Nanobody substitutions against a nucleotidyltransferase domain-containing protein from an Actinomycetes bacterium

Target sequence: MEIAFGPVPLLKAAFEHISGVEAAAIFGSWAHRTLGRPGAPPADIDVLVVGTPDPAQIYDACSRVGATLRRQVNPTILTSHEWNQRTPFLDEVRRGGLLAIAGNLDEDSKE

Starting nanobody, numbered sequentially along the chain: DVQLVESGGGLVQPGGSLRLSCAASESIFRFSAMAWYRQGPGEQRELVAVILNGGNTWYADSVKGRFTISRDNAKNMVYLLMSNLRPEDTAVYYCNRLGLDPWGQGTQVTVSS

In silico complex, binder last:
């Protein structure tokens, strides 16, 4: 197997030594931007982190990976309580697909 | 300690506009999914809009196209610009980190002729 490149392997490696990360995933561009609202192309990598990590460690890890990929990596940190809410927002995040970095966010939603 | 302060509510006629503001402590705001909720008389609190740390947004169908959420990460501020207000938008509006305790006192918005 050759060296893996890309956001998932890099973020997986960057997060593996951060305590408090219960789960993490990349999620796609939030689908509610319309063609009639101009803005930057979706080049950013949006990352969801669930748990109680030190936010500075997550920021530093995302900054290092972003420098390697030459893309902005934007973390959002949720507690398990926040993530487990049944809201229309979080339901759409779950339906939109998740690229797992740590833990298993997506498998809990299959019921 | 007060960790969330909502402001900018008031009485407005249908079709009017208001801009709500939320000042949050850094401990609540940093790297968060910030949200506006509202609670009408006798109603449960409902999620109105979300803005992620990176700026992506989500809106409830009932407010889509009329409300705009924004954030200023340097100032730990979240805003809700409400346009074309309807009587159904009458509620106490709360800013919060996606349903975390504690909640602020909220700001009352009343849309009435």
């Amino acid at each position: 197997m050759e060296i893996a490149f890309g956001p998932v392997p890099l973020l997986k490696a960057a997060f593996e030594h951060i305590s408090g990360v219960e789960a993490a995933a990349i999620f796609g561009s939030w689908a509610h931007r319309t063609l009639g609202r101009p803005g930057a192309p979706p080049a950013d990598i949006d990352v969801l982190v669930v748990g109680t990590p030190d936010p500075a460690q997550i920021y530093d890890a995302c900054s290092r990976v972003g420098a390697t990929l030459r893309r902005q990596v934007n973390p959002t940190i949720l507690t398990s309580h926040e993530w487990n809410q049944r809201t229309p927002f979080l339901d759409e995040v779950r339906r939109g697909g998740l690229l797992a970095i740590a833990g298993n966010l997506d498998e809990d939603s299959k019921e | 300690d007060v960790q969330l302060v909502e402001s900018g509510g008031g009485l407005v006629q249908p079709g009017g506009s208001l801009r709500l503001s939320c000042a949050a402590s850094e401990s609540i705001f940093r790297f968060s999914a910030m949200a506006w909720y509202r609670q009408g008389p006798g109603e449960q609190r409902e999620l109105v809009a979300v803005i992620l740390n990176g700026g992506n947004t989500w809106y409830a169908d009932s407010v889509k196209g009329r409300f705009t959420i924004s954030r200023d990460n340097a100032k730990n501020m979240v805003y809700l610009l409400m346009s074309n207000l309807r009587p159904e938008d009458t509620a106490v509006y709360y800013c919060n980190r996606l349903g975390l305790d504690p909640w602020g006192q909220g700001t009352q918005v009343t849309v009435s002729s």

All the complexes here were modelled, so structures and binding outcomes alike are predictions, not measurements.

Mutant 1. With G54P, in CDR2, predicted affinity went down, and the starting design remained the reference. The binder's Gly54 had only grazed the target's Asn74. Proline packed against that residue, but the neighbouring binder residue, Asn53, lost its hydrogen bond to the backbone of target Pro75. A rigid ring may have restricted a loop that needed glycine's freedom.

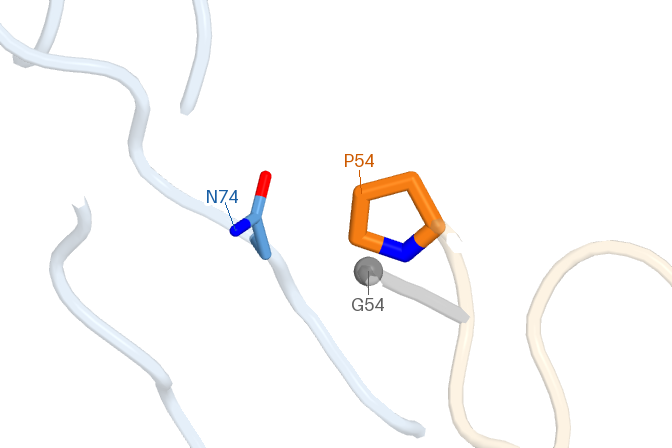
G54P beside target Asn74, with the old side chain in gray, the new one in orange and the target's residues in blue. Each close-up shows one of several predicted models, with close polar atoms joined by dashes; the text follows the consensus of the predictions, so the two can differ.

Mutant 2. The pairing of R30K in CDR1 with Y59L in CDR2 performed on par with the reference in the model, and was not kept. Neither binder position made a lasting contact with the target before or after, which probably explains why the changes mattered so little.

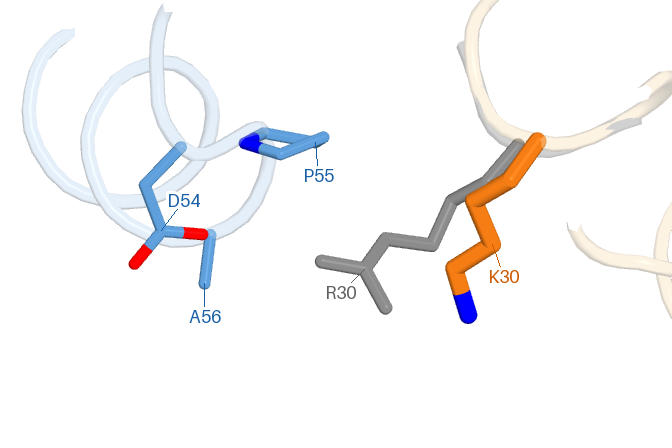
R30K with target Asp54, Pro55 and Ala56.

Mutant 3. From what the model said, F31L in CDR1 likely diminished binding. Like the phenylalanine, leucine lay against target Pro55, Tyr59 and Ile77 and made a backbone-to-backbone hydrogen bond with Ile77. But the binder shifted. Its Ala33, Leu98 and Leu100 found new contacts, while its Trp58 let go of target Pro88, Phe89 and Glu92. The larger aromatic ring may have helped set the angle of the whole nanobody.

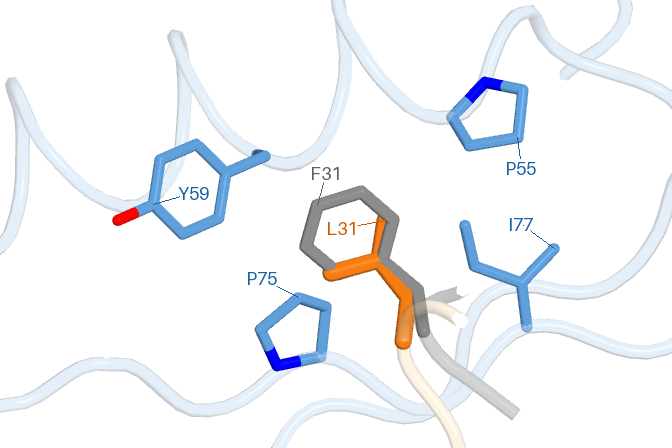
F31L with target Pro55, Tyr59, Pro75 and Ile77.

Mutant 4. Adding G54N to the binder was expected to make binding weaker. Where glycine had scarcely reached the target, asparagine packed on its Asn74 and hydrogen-bonded to its Asp46, so the contacts did not explain the loss. Since proline had also fared worse, this position may favor a backbone shape that glycine adopts most easily.

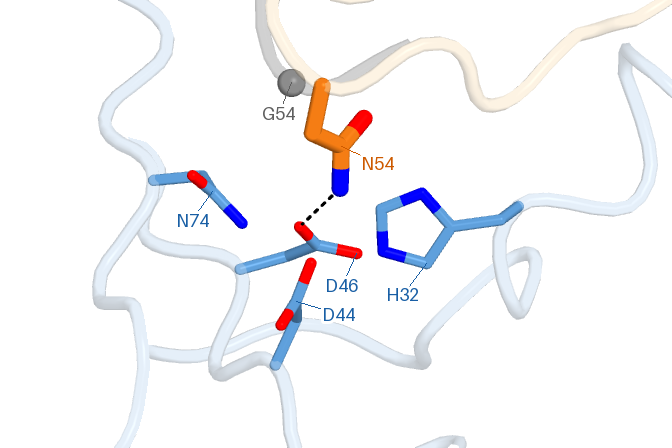
G54N with target His32, Asp44, Asp46 and Asn74.

Mutant 5. For L52Y, in CDR2, the computed result was a large loss relative to the reference. The binder's Leu52 had nestled against the target's Phe27 and Phe89, a natural setting for a hydrophobic side chain. With tyrosine, the model could not place the binder reliably. A longer, rigid ring with a polar tip may not have fitted the space.

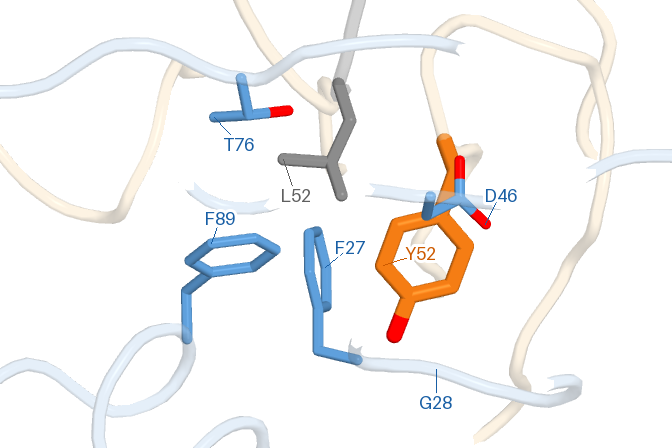
L52Y with target Phe27, Asp46, Thr76 and Phe89.

Mutant 6. The subtler L52I also left predicted affinity greatly diminished, and no dependable complex emerged. Isoleucine matches leucine in size and is similarly hydrophobic, but it branches closer to the backbone. That suggested the site at target Phe27 and Phe89 was selecting for shape as well as hydrophobicity.

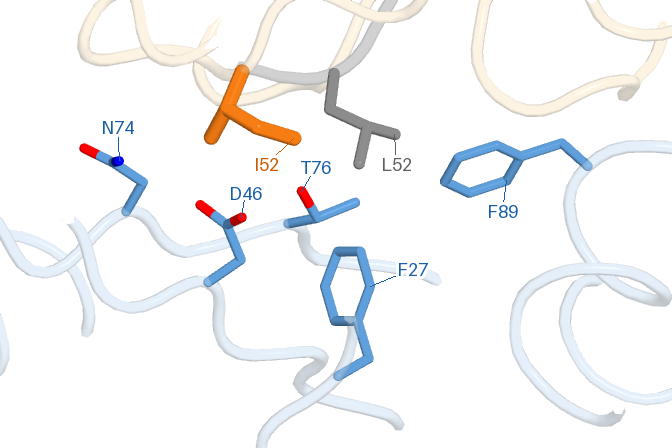
L52I with target Phe27, Asp46, Thr76 and Phe89.

Mutant 7. With S32K, in CDR1, predicted affinity fell sharply. The binder's small Ser32 had just brushed Thr76 and Ile77 on a target strand, and the lysine mutant had no trustworthy bound arrangement. There was probably too little room for a long, charged side chain so near the backbone pairing made by binder Phe31.

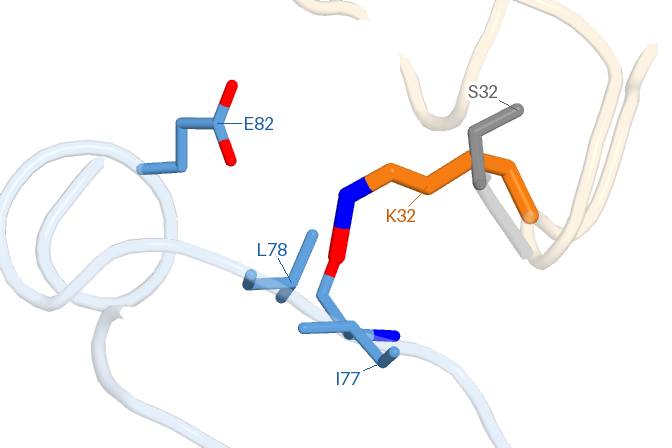
S32K with target Ile77, Leu78 and Glu82.

Mutant 8. The combination of W58Y in CDR2 and G99D in CDR3 performed worse than the reference in the model. The binder's Trp58 had covered target Pro88 and Phe89 and hydrogen-bonded to Glu92, whereas tyrosine kept only the Phe89 contact. Asp99, like the glycine before it, hardly reached target Gln85. The smaller ring was the more visible suspect, though neither substitution was tested alone.

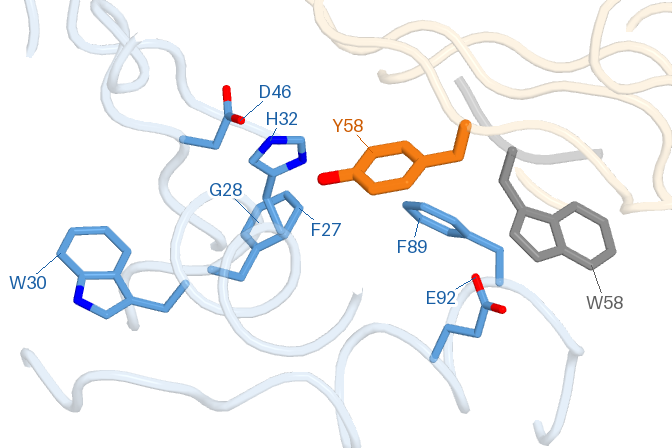
W58Y with target Phe27, Phe89 and Glu92 among the surrounding residues.

Mutant 9. According to the model, L52R likely diminished binding severely, and it yielded no credible complex. Arginine would have brought a long, charged side chain to the spot where leucine met target Phe27 and Phe89. Aromatic, differently branched and charged replacements had now all fared badly, pointing to a close fit around the binder's leucine.

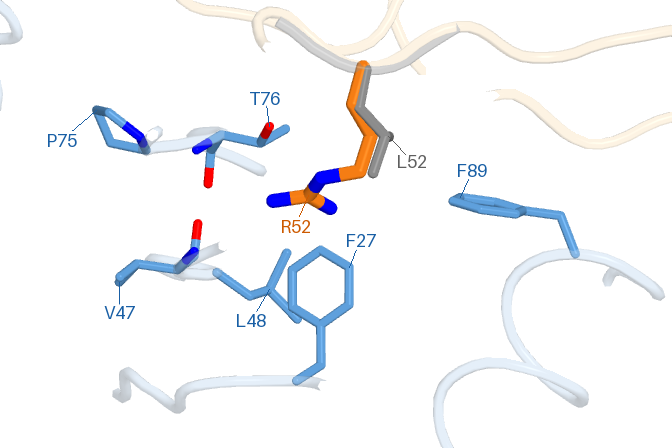
L52R laid onto the earlier design's pose, with target Phe27, Leu48, Thr76 and Phe89.

Mutant 10. Putting N56Q into CDR2 was expected to weaken binding. The binder's Asn56 had hydrogen-bonded to target Asp46, but glutamine, with the same amide on a longer arm, made only glancing contact. The binder moved as well: its Trp58 came off target Pro88 and Phe89, while its Tyr37 and Leu47 met Pro88 and its Ala33 met Phe89. Glutamine apparently gave up the hydrogen bond without supplying useful packing in its place.

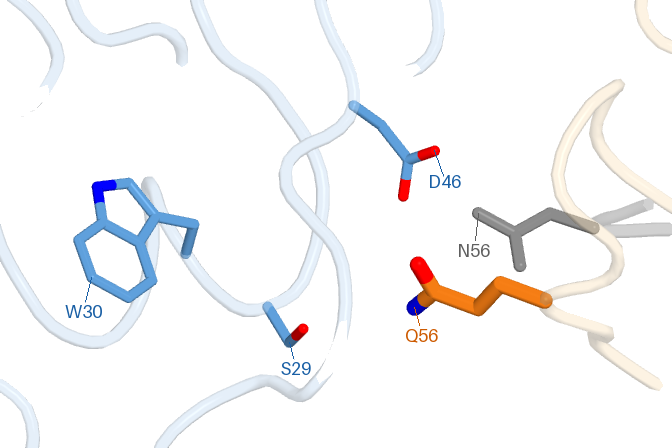
N56Q with target Ser29, Trp30 and Asp46.

Mutant 11. For R30W in CDR1 together with L98N in CDR3, the predicted result was a heavy loss, with no reliable placement of the binder. Its Arg30 had held no stable contact, but its Leu98 had packed on target Glu82, Phe89 and Leu90, with a backbone hydrogen bond to Gln85. A polar amide would suit that largely hydrophobic patch poorly, although the bulky tryptophan could also have contributed.

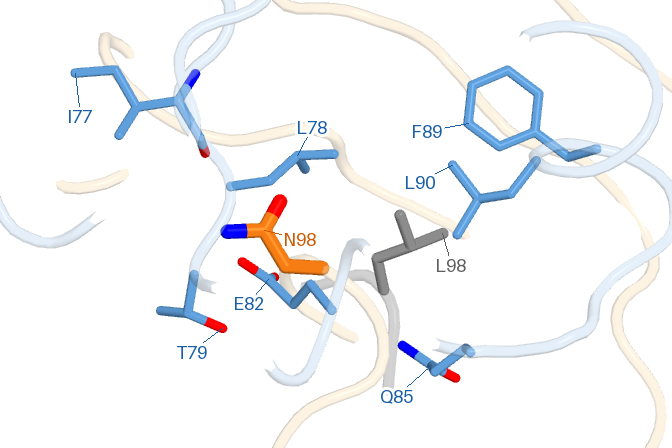
L98N laid onto the earlier design's pose, with target Glu82, Gln85, Phe89 and Leu90.

Mutant 12. With G99E, in CDR3, computed affinity improved, and this mutant became the reference. The binder's Gly99 had only skimmed target Gln85, while glutamate lay against both Gln85 and Thr87. No salt bridge appeared, so the benefit may have come from reaching this polar loop more than from the charge.

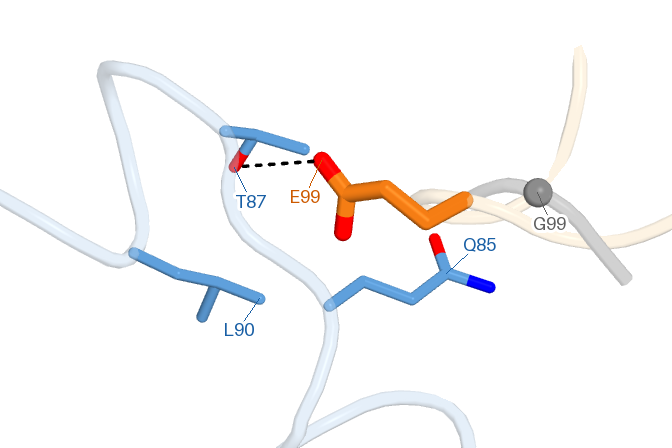
G99E with target Gln85, Thr87 and Leu90.

Mutant 13. With W58G, predicted affinity dropped steeply, and the model found no convincing complex. In the reference, the binder's tryptophan had spread over target Pro88, Phe89 and Glu92, at the start of a helix, and hydrogen-bonded to Glu92. Glycine offered neither the broad surface nor the donor. This single substitution supported the idea that Trp58 anchored the interface.

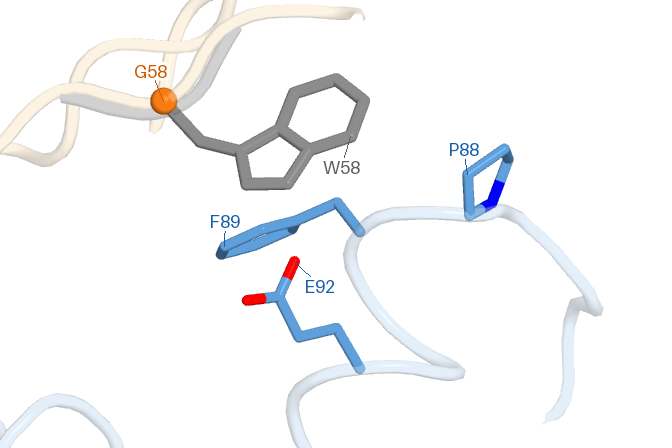
W58G laid onto the earlier design's pose, with target Pro88, Phe89 and Glu92.

Mutant 14. The pair N53D in CDR2 and L100P in CDR3 performed worse than the reference in the prediction. The binder's Asn53 had been hydrogen-bonded to target Tyr59, whereas aspartate merely brushed Pro75 and Thr76. Proline lost the faint contact of Leu100 with target Glu82. Meanwhile, binder Glu99 left Gln85 to pack and hydrogen-bond with target His81, close to the like charge of Glu82. The lost bond or that repulsion could have been responsible, and the substitutions were not separated.

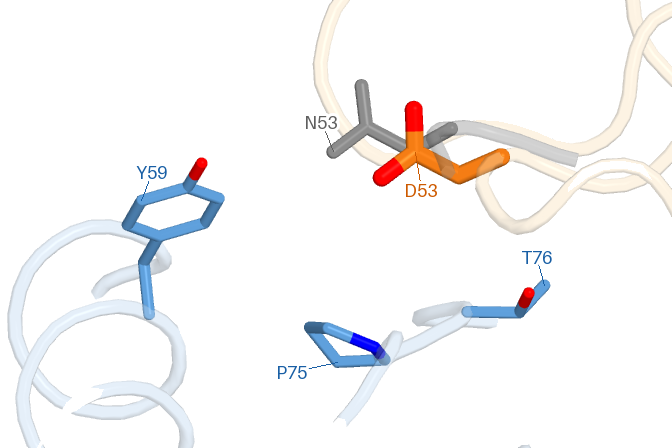
N53D with target Tyr59, Pro75 and Thr76.

Mutant 15. From what the model said, S32G likely enhanced binding, and it joined G99E in a new reference. The binder's Ser32 had by now no persistent contact, and glycine only lightly touched target Tyr59 and Pro75. The larger changes were next door: binder Arg30 packed on target Pro55 and hydrogen-bonded through its backbone to Tyr59, while binder Phe31 lost its packing on Tyr59. Removing the side chain perhaps let CDR1 resettle, consistent with the poor showing of lysine here.

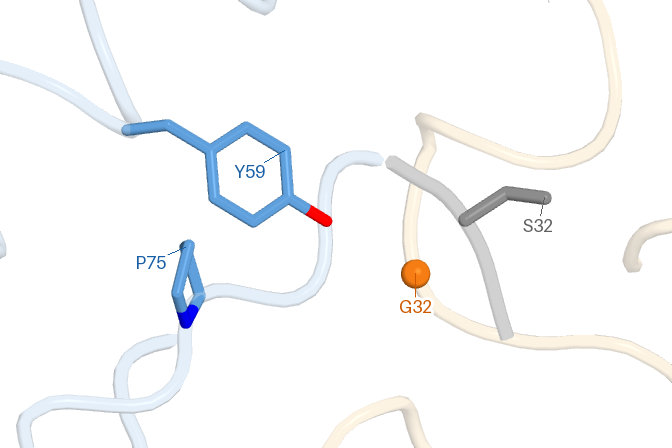
S32G with target Tyr59 and Pro75.

Mutant 16. Adding L98N and E99D to CDR3 was expected to make binding much weaker. In this reference, binder Leu98 rested on target Leu78 and Phe89. Asparagine kept Leu78 and met Glu82, but lost Phe89. Binder Glu99 had no steady partner in this model, and aspartate barely reached target Gln85. Both mutants containing L98N had suffered large losses, which implicated the missing hydrophobic side chain, though each carried another substitution.

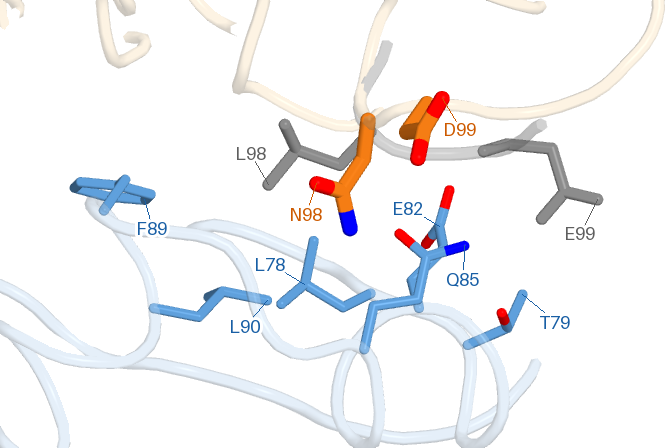
L98N and E99D with target Leu78, Glu82, Gln85 and Phe89.

Mutant 17. For R30G in CDR1 with N56M in CDR2, the predicted result was a gain over the reference, and both were kept. Gly30 gave up the arginine's contacts with target Pro55 and Tyr59. Met56 traded the hydrogen bond to target Asp46 for packing on Asp46 and Phe27. In CDR3, binder Arg97 gained packing on target Glu82, and the Leu98 backbone hydrogen-bonded to it. Unlike glutamine, methionine offered a nonpolar surface to Phe27, a plausible benefit, but the credit could not be divided between the substitutions.

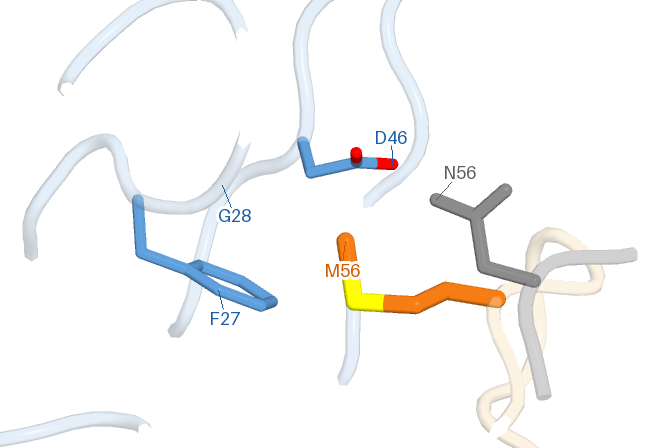
N56M with target Phe27, Gly28 and Asp46.

That mutant was the best design overall, carrying R30G, S32G, N56M and G99E. It was predicted to bind far better than the starting nanobody, with moderate confidence in the modelled interface.

Final sequence: DVQLVESGGGLVQPGGSLRLSCAASESIFGFGAMAWYRQGPGEQRELVAVILNGGMTWYADSVKGRFTISRDNAKNMVYLLMSNLRPEDTAVYYCNRLELDPWGQGTQVTVSS

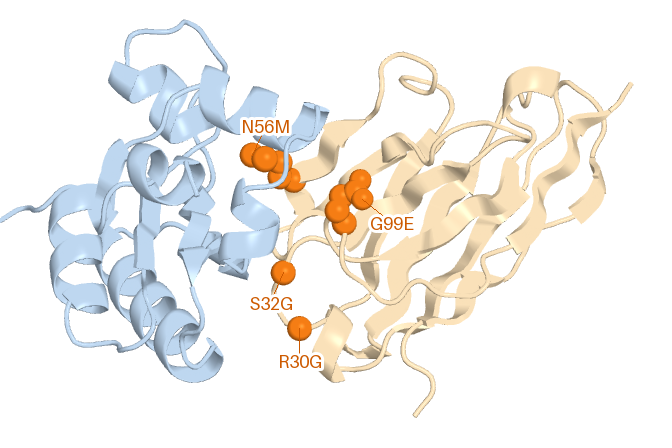
The final complex, with the target in pale blue, the binder in pale orange and the side chains that differ from the start as orange spheres.

Taken together, the predictions favored a hydrophobic cluster around the target's Phe89, formed by binder Val50, Leu52, Trp58 and Leu98. Position 52, which also met target Phe27, preferred leucine to every alternative tried. Position 58 favored tryptophan's broad ring and its hydrogen bond to target Glu92, and position 98 appeared to need a nonpolar side chain. Binder Phe31 held another patch, packing on target Pro55 and Tyr59 and pairing with the Ile77 backbone.

Around these, the final model kept binder Asn53 hydrogen-bonded to target Tyr59, Pro75 and Thr76, and binder Arg97 in a salt bridge with target Glu82. The predictions favored glycine at binder positions 32 and 54, glutamate at 99 near target Gln85, and, as a pair, glycine at 30 with methionine at 56. They argued against reshaping Leu52, shrinking Phe31 or Trp58, crowding position 32, placing glutamine at 56 and, less certainly, making position 98 polar.